PduM is a Salmonella typhimurium protein involved in assembling a bacterial microcompartment. The site addressed here was its N-terminal helix, which has a hydrophobic face bordered by charged residues, and a neighboring helical patch.

Target sequence: MNGETLQRIVEEIVSRLHRRAQSTATLSVTQLRDADCPALFCQHASLRILLIDLPLLGQLADAETGDAAARKIHDALAFGIRVQLSLHSQLLPVIPVKKLARLPLVFTDEHGLPLVLHAGSVLSYRDVALLSRGRVVVHRKCIVTAMARDAANARNIQLIKQE

Starting minibinder: MTKLESNQLKIVLPIIKEEVRKELGDDPDLYVLVVVEKKDGKFILKITISNEKPEDIEDYPKMHDVDTKELLLDDEGIKVLSGSFHPGEGN

Co-folded model of the target and the binder:
């Protein structure tokens, strides 16, 4: 009597959670500021946030929450949401690379190309060898070994050393 | 309970409530209880359906015609662990 009812309920719960796990919401920063986060987080396990500017990146790097978007990104991470930030490649020379690299965020350029932010003081062969595409951003004082540079060149991976 | 674990429940419990409401709709004779237990750093969600109104969680072993499903919730997601299924023809 009740077994078929409960089985249908559980099947739909599992189905919804599986669909959520594979779902990404893509939002501009403006849309994020206006978003209903409880609903957003229930429908999507991943977020892609477009048009991130330098002030917002600075707030994230410093763990500040004055901007509603910064607060909502922090909330998403606290809910276990995977967050991807898209930023214009013209910002790469000036972003706070070390602080951002420590955050559990994924970065891409405006075209979806992966950006690897390197927090360390040395970029070694191992840091580059497993990459197949994208760009690596390192701080101006980061030491890039000759082997890392050779591996990046061989893989057509652009190294961006900040000035 | 960690903040991440608590927030995961805030995602899952509304989904359970919505699907229960969709299926039960206008059926006033059915009751659903969700009991959350923590084992080994993970959550076990015990979803029980009954045609008897439970007064206390300890009354469940005494109730008949009860179906229960167990769902595991951890940092990786949700998984059906086991189910006791009691077809209506067996009552």
């Amino acid at each position: 009597m009740n077994g078929e009812t409960l089985q249908r309920i559980v099947e739909e719960i599992v189905s919804r959670l599986h669909r959520r796990a594979q779902s990404t919401a893509t939002l501009s920063v403006t849309q994020l500021r206006d978003a209903d986060c409880p609903a957003l987080f229930c429908q999507h396990a991943s977020l892609r946030i477009l048009l991130i500017d330098l002030p917002l990146l600075g707030q994230l790097a410093d763990a500040e929450t004055g901007d509603a978007a910064a607060r909502k990104i922090h909330d998403a991470l606290a809910f276990g949401i995977r967050v991807q930030l898209s930023l214009h490649s013209q910002l790469l020379p000036v972003i706070p690379v070390k602080k951002l690299a420590r955050l559990p965020l994924v970065f891409t350029d405006e075209h979806g190309l992966p950006l690897v932010l390197h927090a360390g003081s040395v970029l070694s062969y191992r840091d580059v060898a497993l990459l197949s595409r994208g760009r690596v951003v390192v701080h101006r004082k980061c030491i890039v070994t000759a082997m890392a540079r050779d591996a990046a060149n061989a893989r057509n991976i652009q190294l961006i050393k900040q000035e | 309970m960690t903040k991440l674990e608590s927030n995961q429940l805030k995602i899952v419990l509304p989904i359970i409530k919505e699907e229960v409401r969709k299926e039960l709709g206008d059926d006033p004779d059915l009751y659903v209880l969700v009991v959350v237990e923590k084992k080994d750093g993970k959550f076990i969600l015990k979803i029980t359906i009954s045609n008897e109104k439970p007064e206390d969680i300890e009354d469940y072993p005494k109730m008949h015609d009860v179906d229960t499903k167990e769902l595991l919730l951890d940092d990786e997601g949700i998984k059906v662990l086991s189910g006791s299924f009691h077809p209506g023809e067996g009552n």

All structures and outcomes below were predicted, and none was checked by experiment. At the start, binder helix 1 ran from target F79 past L17 and I13 to I9, while the binder's strands covered target G3, L6 and V10. Each candidate was made from, and compared with, the current lead, the best design to that point.

## Candidate 1: I47W and I49Y

Both substitutions lay in binder strand 2, where I47 and I49 rested against target L6. The pair was computed to be unfavorable. W47 reached target L6, V10 and I13, Y49 met target M1, and the pose shifted. The rings may have been too bulky for the original fit, though neither could be blamed alone.

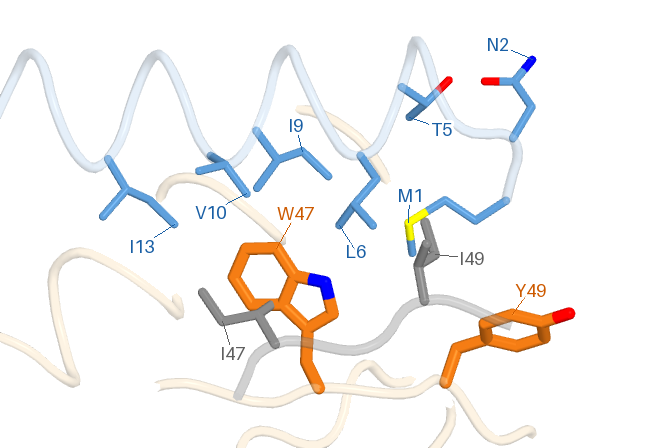
I47W and I49Y, with old side chains gray, new ones orange and target residues, including M1, L6, V10 and I13, blue. Only one of the repeated predictions is pictured each time, with dashes for its possible hydrogen bonds; only those that persist from model to model count as bonds in the text.

## Candidate 2: I49L

I49L reshaped a strand 2 side chain that touched target L6. It was expected to make little difference and was not kept. Leucine met target M1, T5, L6 and I9, but helix 1 lost contacts with target L17 and I9, perhaps cancelling the gain.

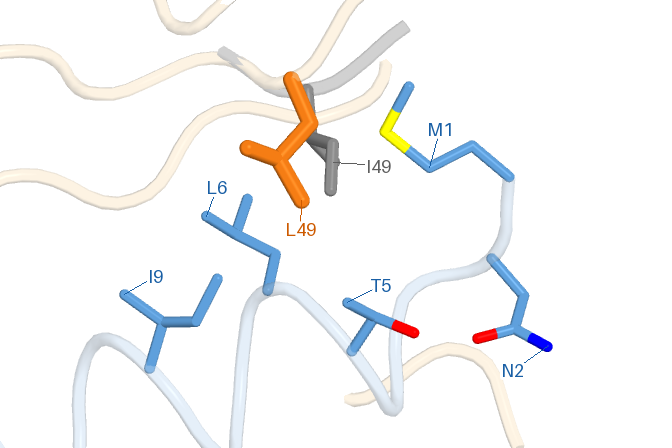
I49L beside target M1, T5, L6 and I9.

## Candidate 3: I15Q and I47Y

Binder I15, in helix 1, lay against target R16 and L17, and binder I47 against target L6. Making I15Q and I47Y together was expected to hurt badly. The binder could no longer be placed reliably, so no new contacts could be read. Polar groups may have been poorly tolerated on this hydrophobic face, but the two effects were not separated.

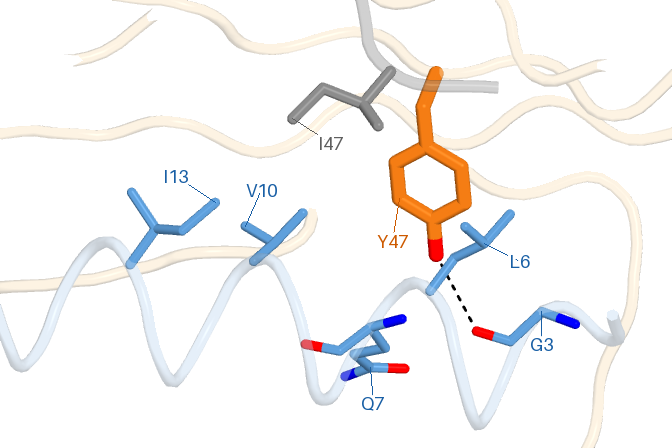
I47Y with target residues including L6, V10 and I13.

## Candidate 4: D67A

In binder strand 3, D67 hydrogen-bonded to the backbone of target G3 and touched G3 and L6. D67A was computed to be neutral, leaving the starting design as the current lead. Alanine kept only the L6 contact. A new hydrogen bond from binder Q8 to the backbone of target F79 may have offset the losses.

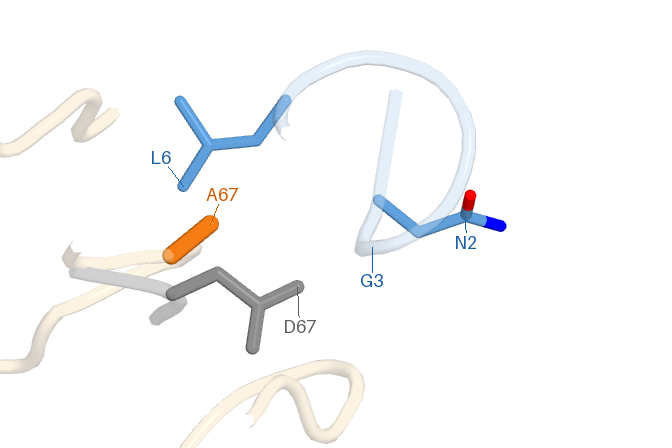
D67A near target N2, G3 and L6.

## Candidate 5: P14R

P14R replaced a proline in binder helix 1 that had no consistent contact with the target. The substitution was computed to be favorable, and this candidate became the current lead. Arginine lay against target P38 and C42. The benefit could have come from that added surface, from removing a residue that disrupts helices, or from both.

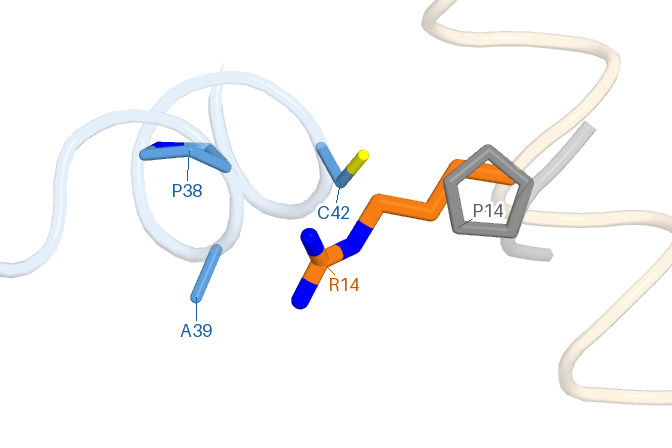
P14R with target P38, A39 and C42.

## Candidate 6: V20A and G83V

Binder V20, in helix 1, only grazed target I9, and binder G83, in strand 4, had no regular partner on the target. Together, V20A and G83V were expected to help, and both were carried forward. A20 still only grazed I9 and V83 found no lasting contact, so the interface did not explain the result. Alanine suits helices and valine suits strands, which suggested a steadier binder fold, without singling out either substitution.

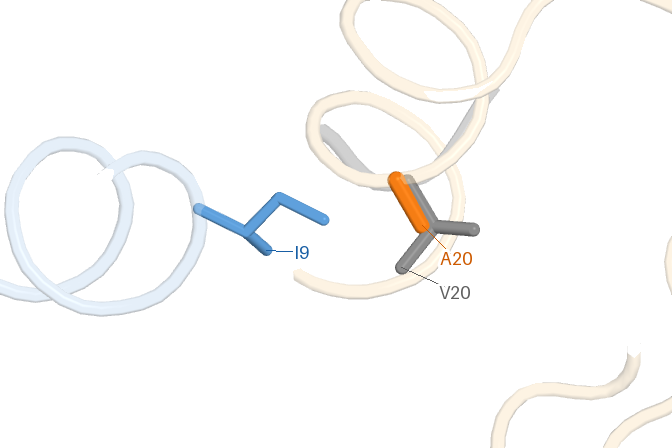
V20A next to target I9.

## Candidate 7: K69I

In the current lead, binder K69 on strand 3 made no persistent target contact. K69I was expected neither to help nor to hurt, and lysine stayed. Isoleucine met target L6, I9 and V10, a good chemical match. However, binder N7 stopped packing against target A78 and binder I15 left target I13, which may have evened things out.

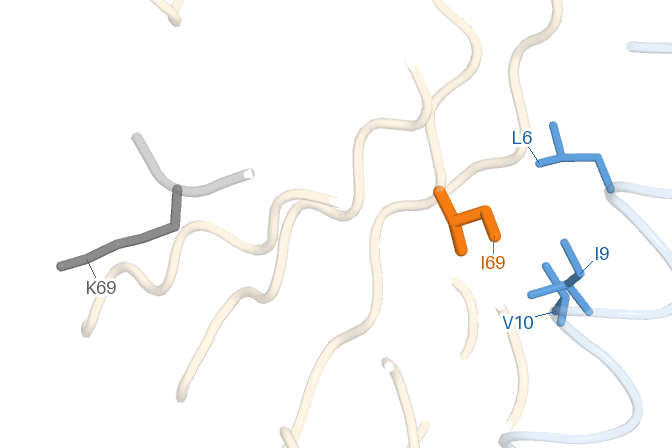
K69I with target L6, I9 and V10, the old binder superposed on the new pose.

## Candidate 8: D65E

D65E lengthened an acidic binder loop residue that had no stable contact with the target. This was computed to be unfavorable. Glutamate found no partner either, while binder H64 met target L6 and V10 and binder I15 lost target L17. These scattered changes offered no clear cause.

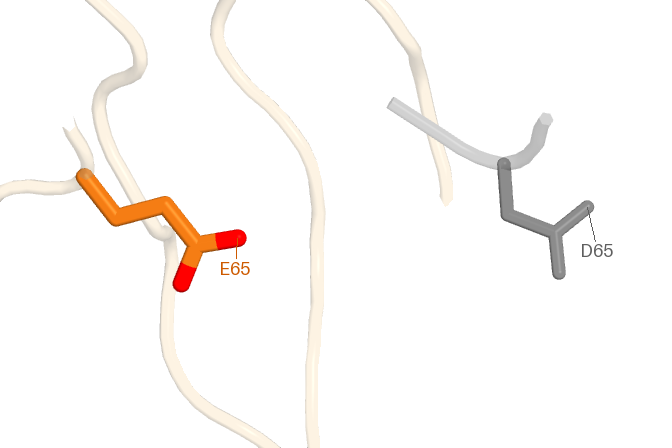
D65E, with the old binder overlaid on the new pose and no target residue close enough to draw.

## Candidate 9: D67A

D67A was tried again, now in a lead where binder D67 no longer held on to the target. Here it was expected to help, and it joined the current lead. Alanine sat against target L6 and V10, and binder D65 gained a hydrogen bond to the backbone of target G3. A small nonpolar group probably suited this surface better than a carboxylate, and unlike in candidate 4, the aspartate had no hydrogen bond with the target to give up.

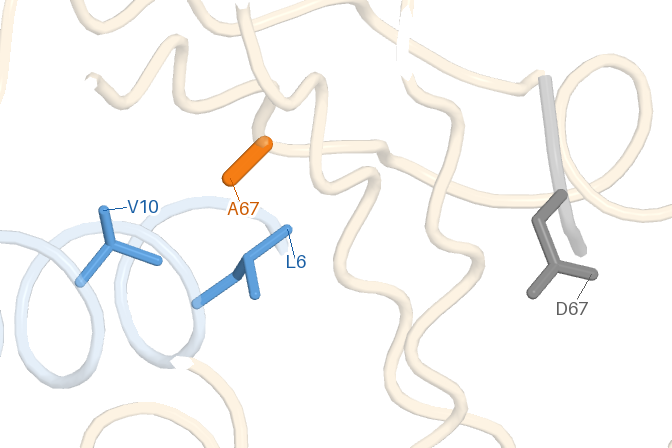
D67A with target L6 and V10, the old binder superposed on the new pose.

## Candidate 10: V12L

Binder V12, in helix 1, only brushed target L17. The computed effect of V12L was negligible, so valine remained. Leucine made fuller contact with target L17, but binder I15 lost target I13 and L17, suggesting that packing was redistributed with little net gain.

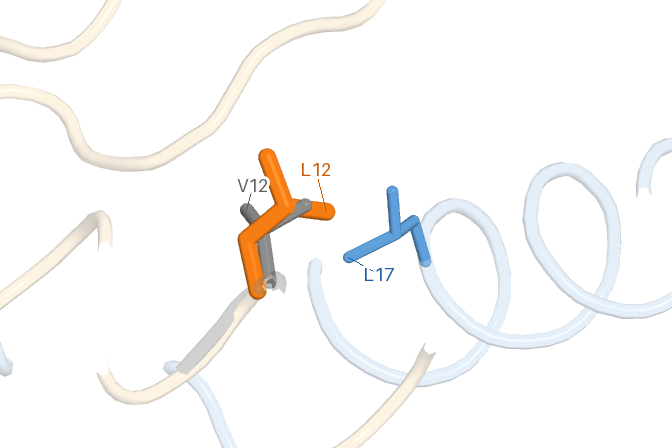
V12L beside target L17.

## Candidate 11: V12T and D65L

V12T altered the binder residue skimming target L17, and D65L replaced the loop aspartate bonded to the backbone of target G3. The combination was computed to be strongly unfavorable. T12 still skimmed L17, L65 had no lasting contact, and binder A67 lost target V10. Leucine's side chain cannot hydrogen-bond, a plausible cost, although a polar threonine beside target L17 may also have contributed.

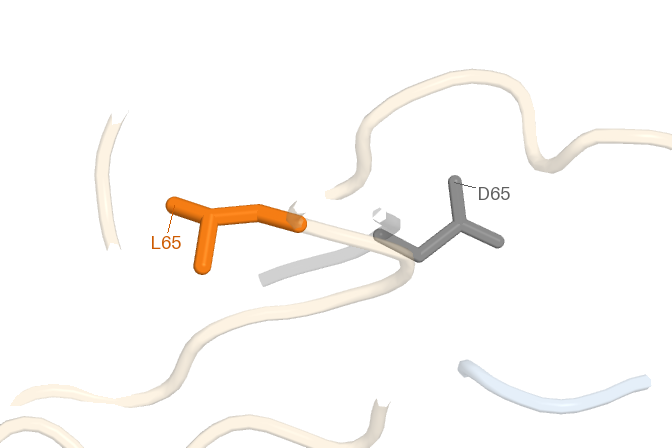
D65L, with the old binder overlaid on the new pose and no target residue within drawing range.

## Candidate 12: I49L

I49L was revisited with binder I49 now touching target M1 and L6. Once more it was computed to be neutral, and the current lead stood. Leucine added target I9 while binder L24 lost it, apparently another trade between strand and helix.

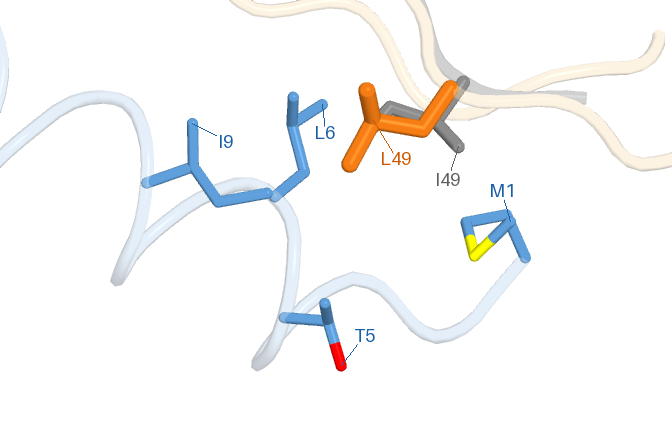
I49L among target M1, T5, L6 and I9.

## Candidate 13: I15F

Binder I15 was nestled among target I13, R16, L17 and C42. Enlarging it through I15F was expected to hurt severely. The ring left target I13 and added R20 and Q43, while binder I11 lost target R20 and C42 and binder L4 lost target F79. Phenylalanine probably crowded its neighbors and unseated the start of helix 1.

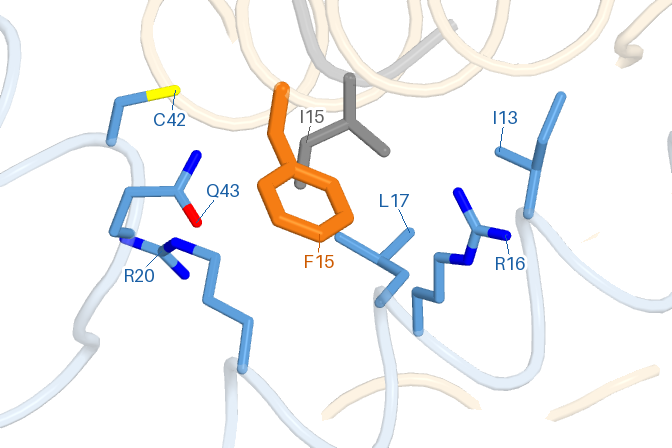
I15F with target I13, R16, L17, R20, C42 and Q43.

## Candidate 14: D65E

D65E was repeated with binder D65 now hydrogen-bonded to the backbone of target G3. It was expected to change little and was not adopted. Glutamate preserved the bond, which may be why it was tolerated here but not in candidate 8, where neither acid engaged the target.

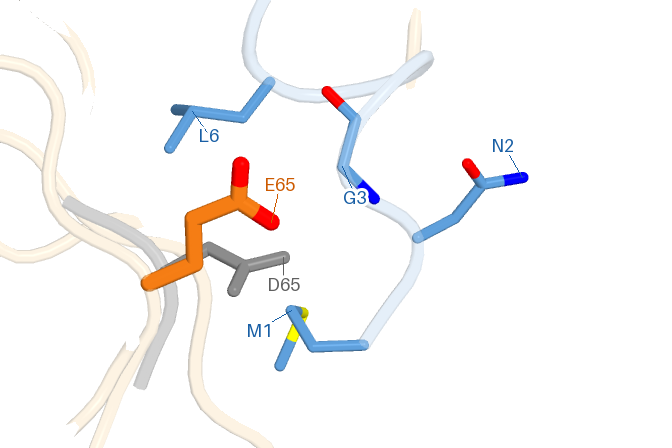
D65E near target M1, N2, G3 and L6.

## The resulting design

Candidate 9 was the best overall, carrying P14R, V20A, D67A and G83V. It was computed to be far more favorable than the start, with a confidently predicted interface.

Final sequence: MTKLESNQLKIVLRIIKEEARKELGDDPDLYVLVVVEKKDGKFILKITISNEKPEDIEDYPKMHDVATKELLLDDEGIKVLSVSFHPGEGN

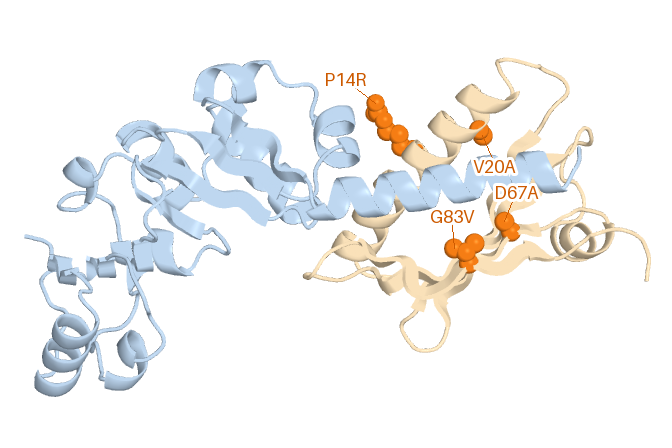
The final complex, with the target pale blue, the binder pale orange and side chains that differ from the start as orange spheres.

## What PduM wanted from a binder

The predictions favored a helix with aliphatic side chains along the target's hydrophobic face: binder L4 and I11 on target F79, binder I15 among target I13, L17 and C42, and binder I16 on target I13. Polar residues lined the edges. Binder N7 bonded to the backbone of target A78, and salt bridges joined binder E18 and E19 to target R16 and binder E23 to target R8. Of these positions, only 15 was varied. Arginine was preferred to proline at binder position 14, beside target P38 and C42.

Around the sheet, the models favored a small nonpolar residue at binder position 67, over target L6 and V10, and an acid at binder position 65 able to bond to the backbone of target G3. Binder A20 and V83 were favored as a pair, possibly for the fold's sake.

The predictions argued against phenylalanine at binder position 15 and against three pairs: I47W with I49Y, I15Q with I47Y, and V12T with D65L. Extra aliphatic contact at binder positions 12, 49 and 69 brought no computed advantage, and each time helix 1 gave up contacts elsewhere.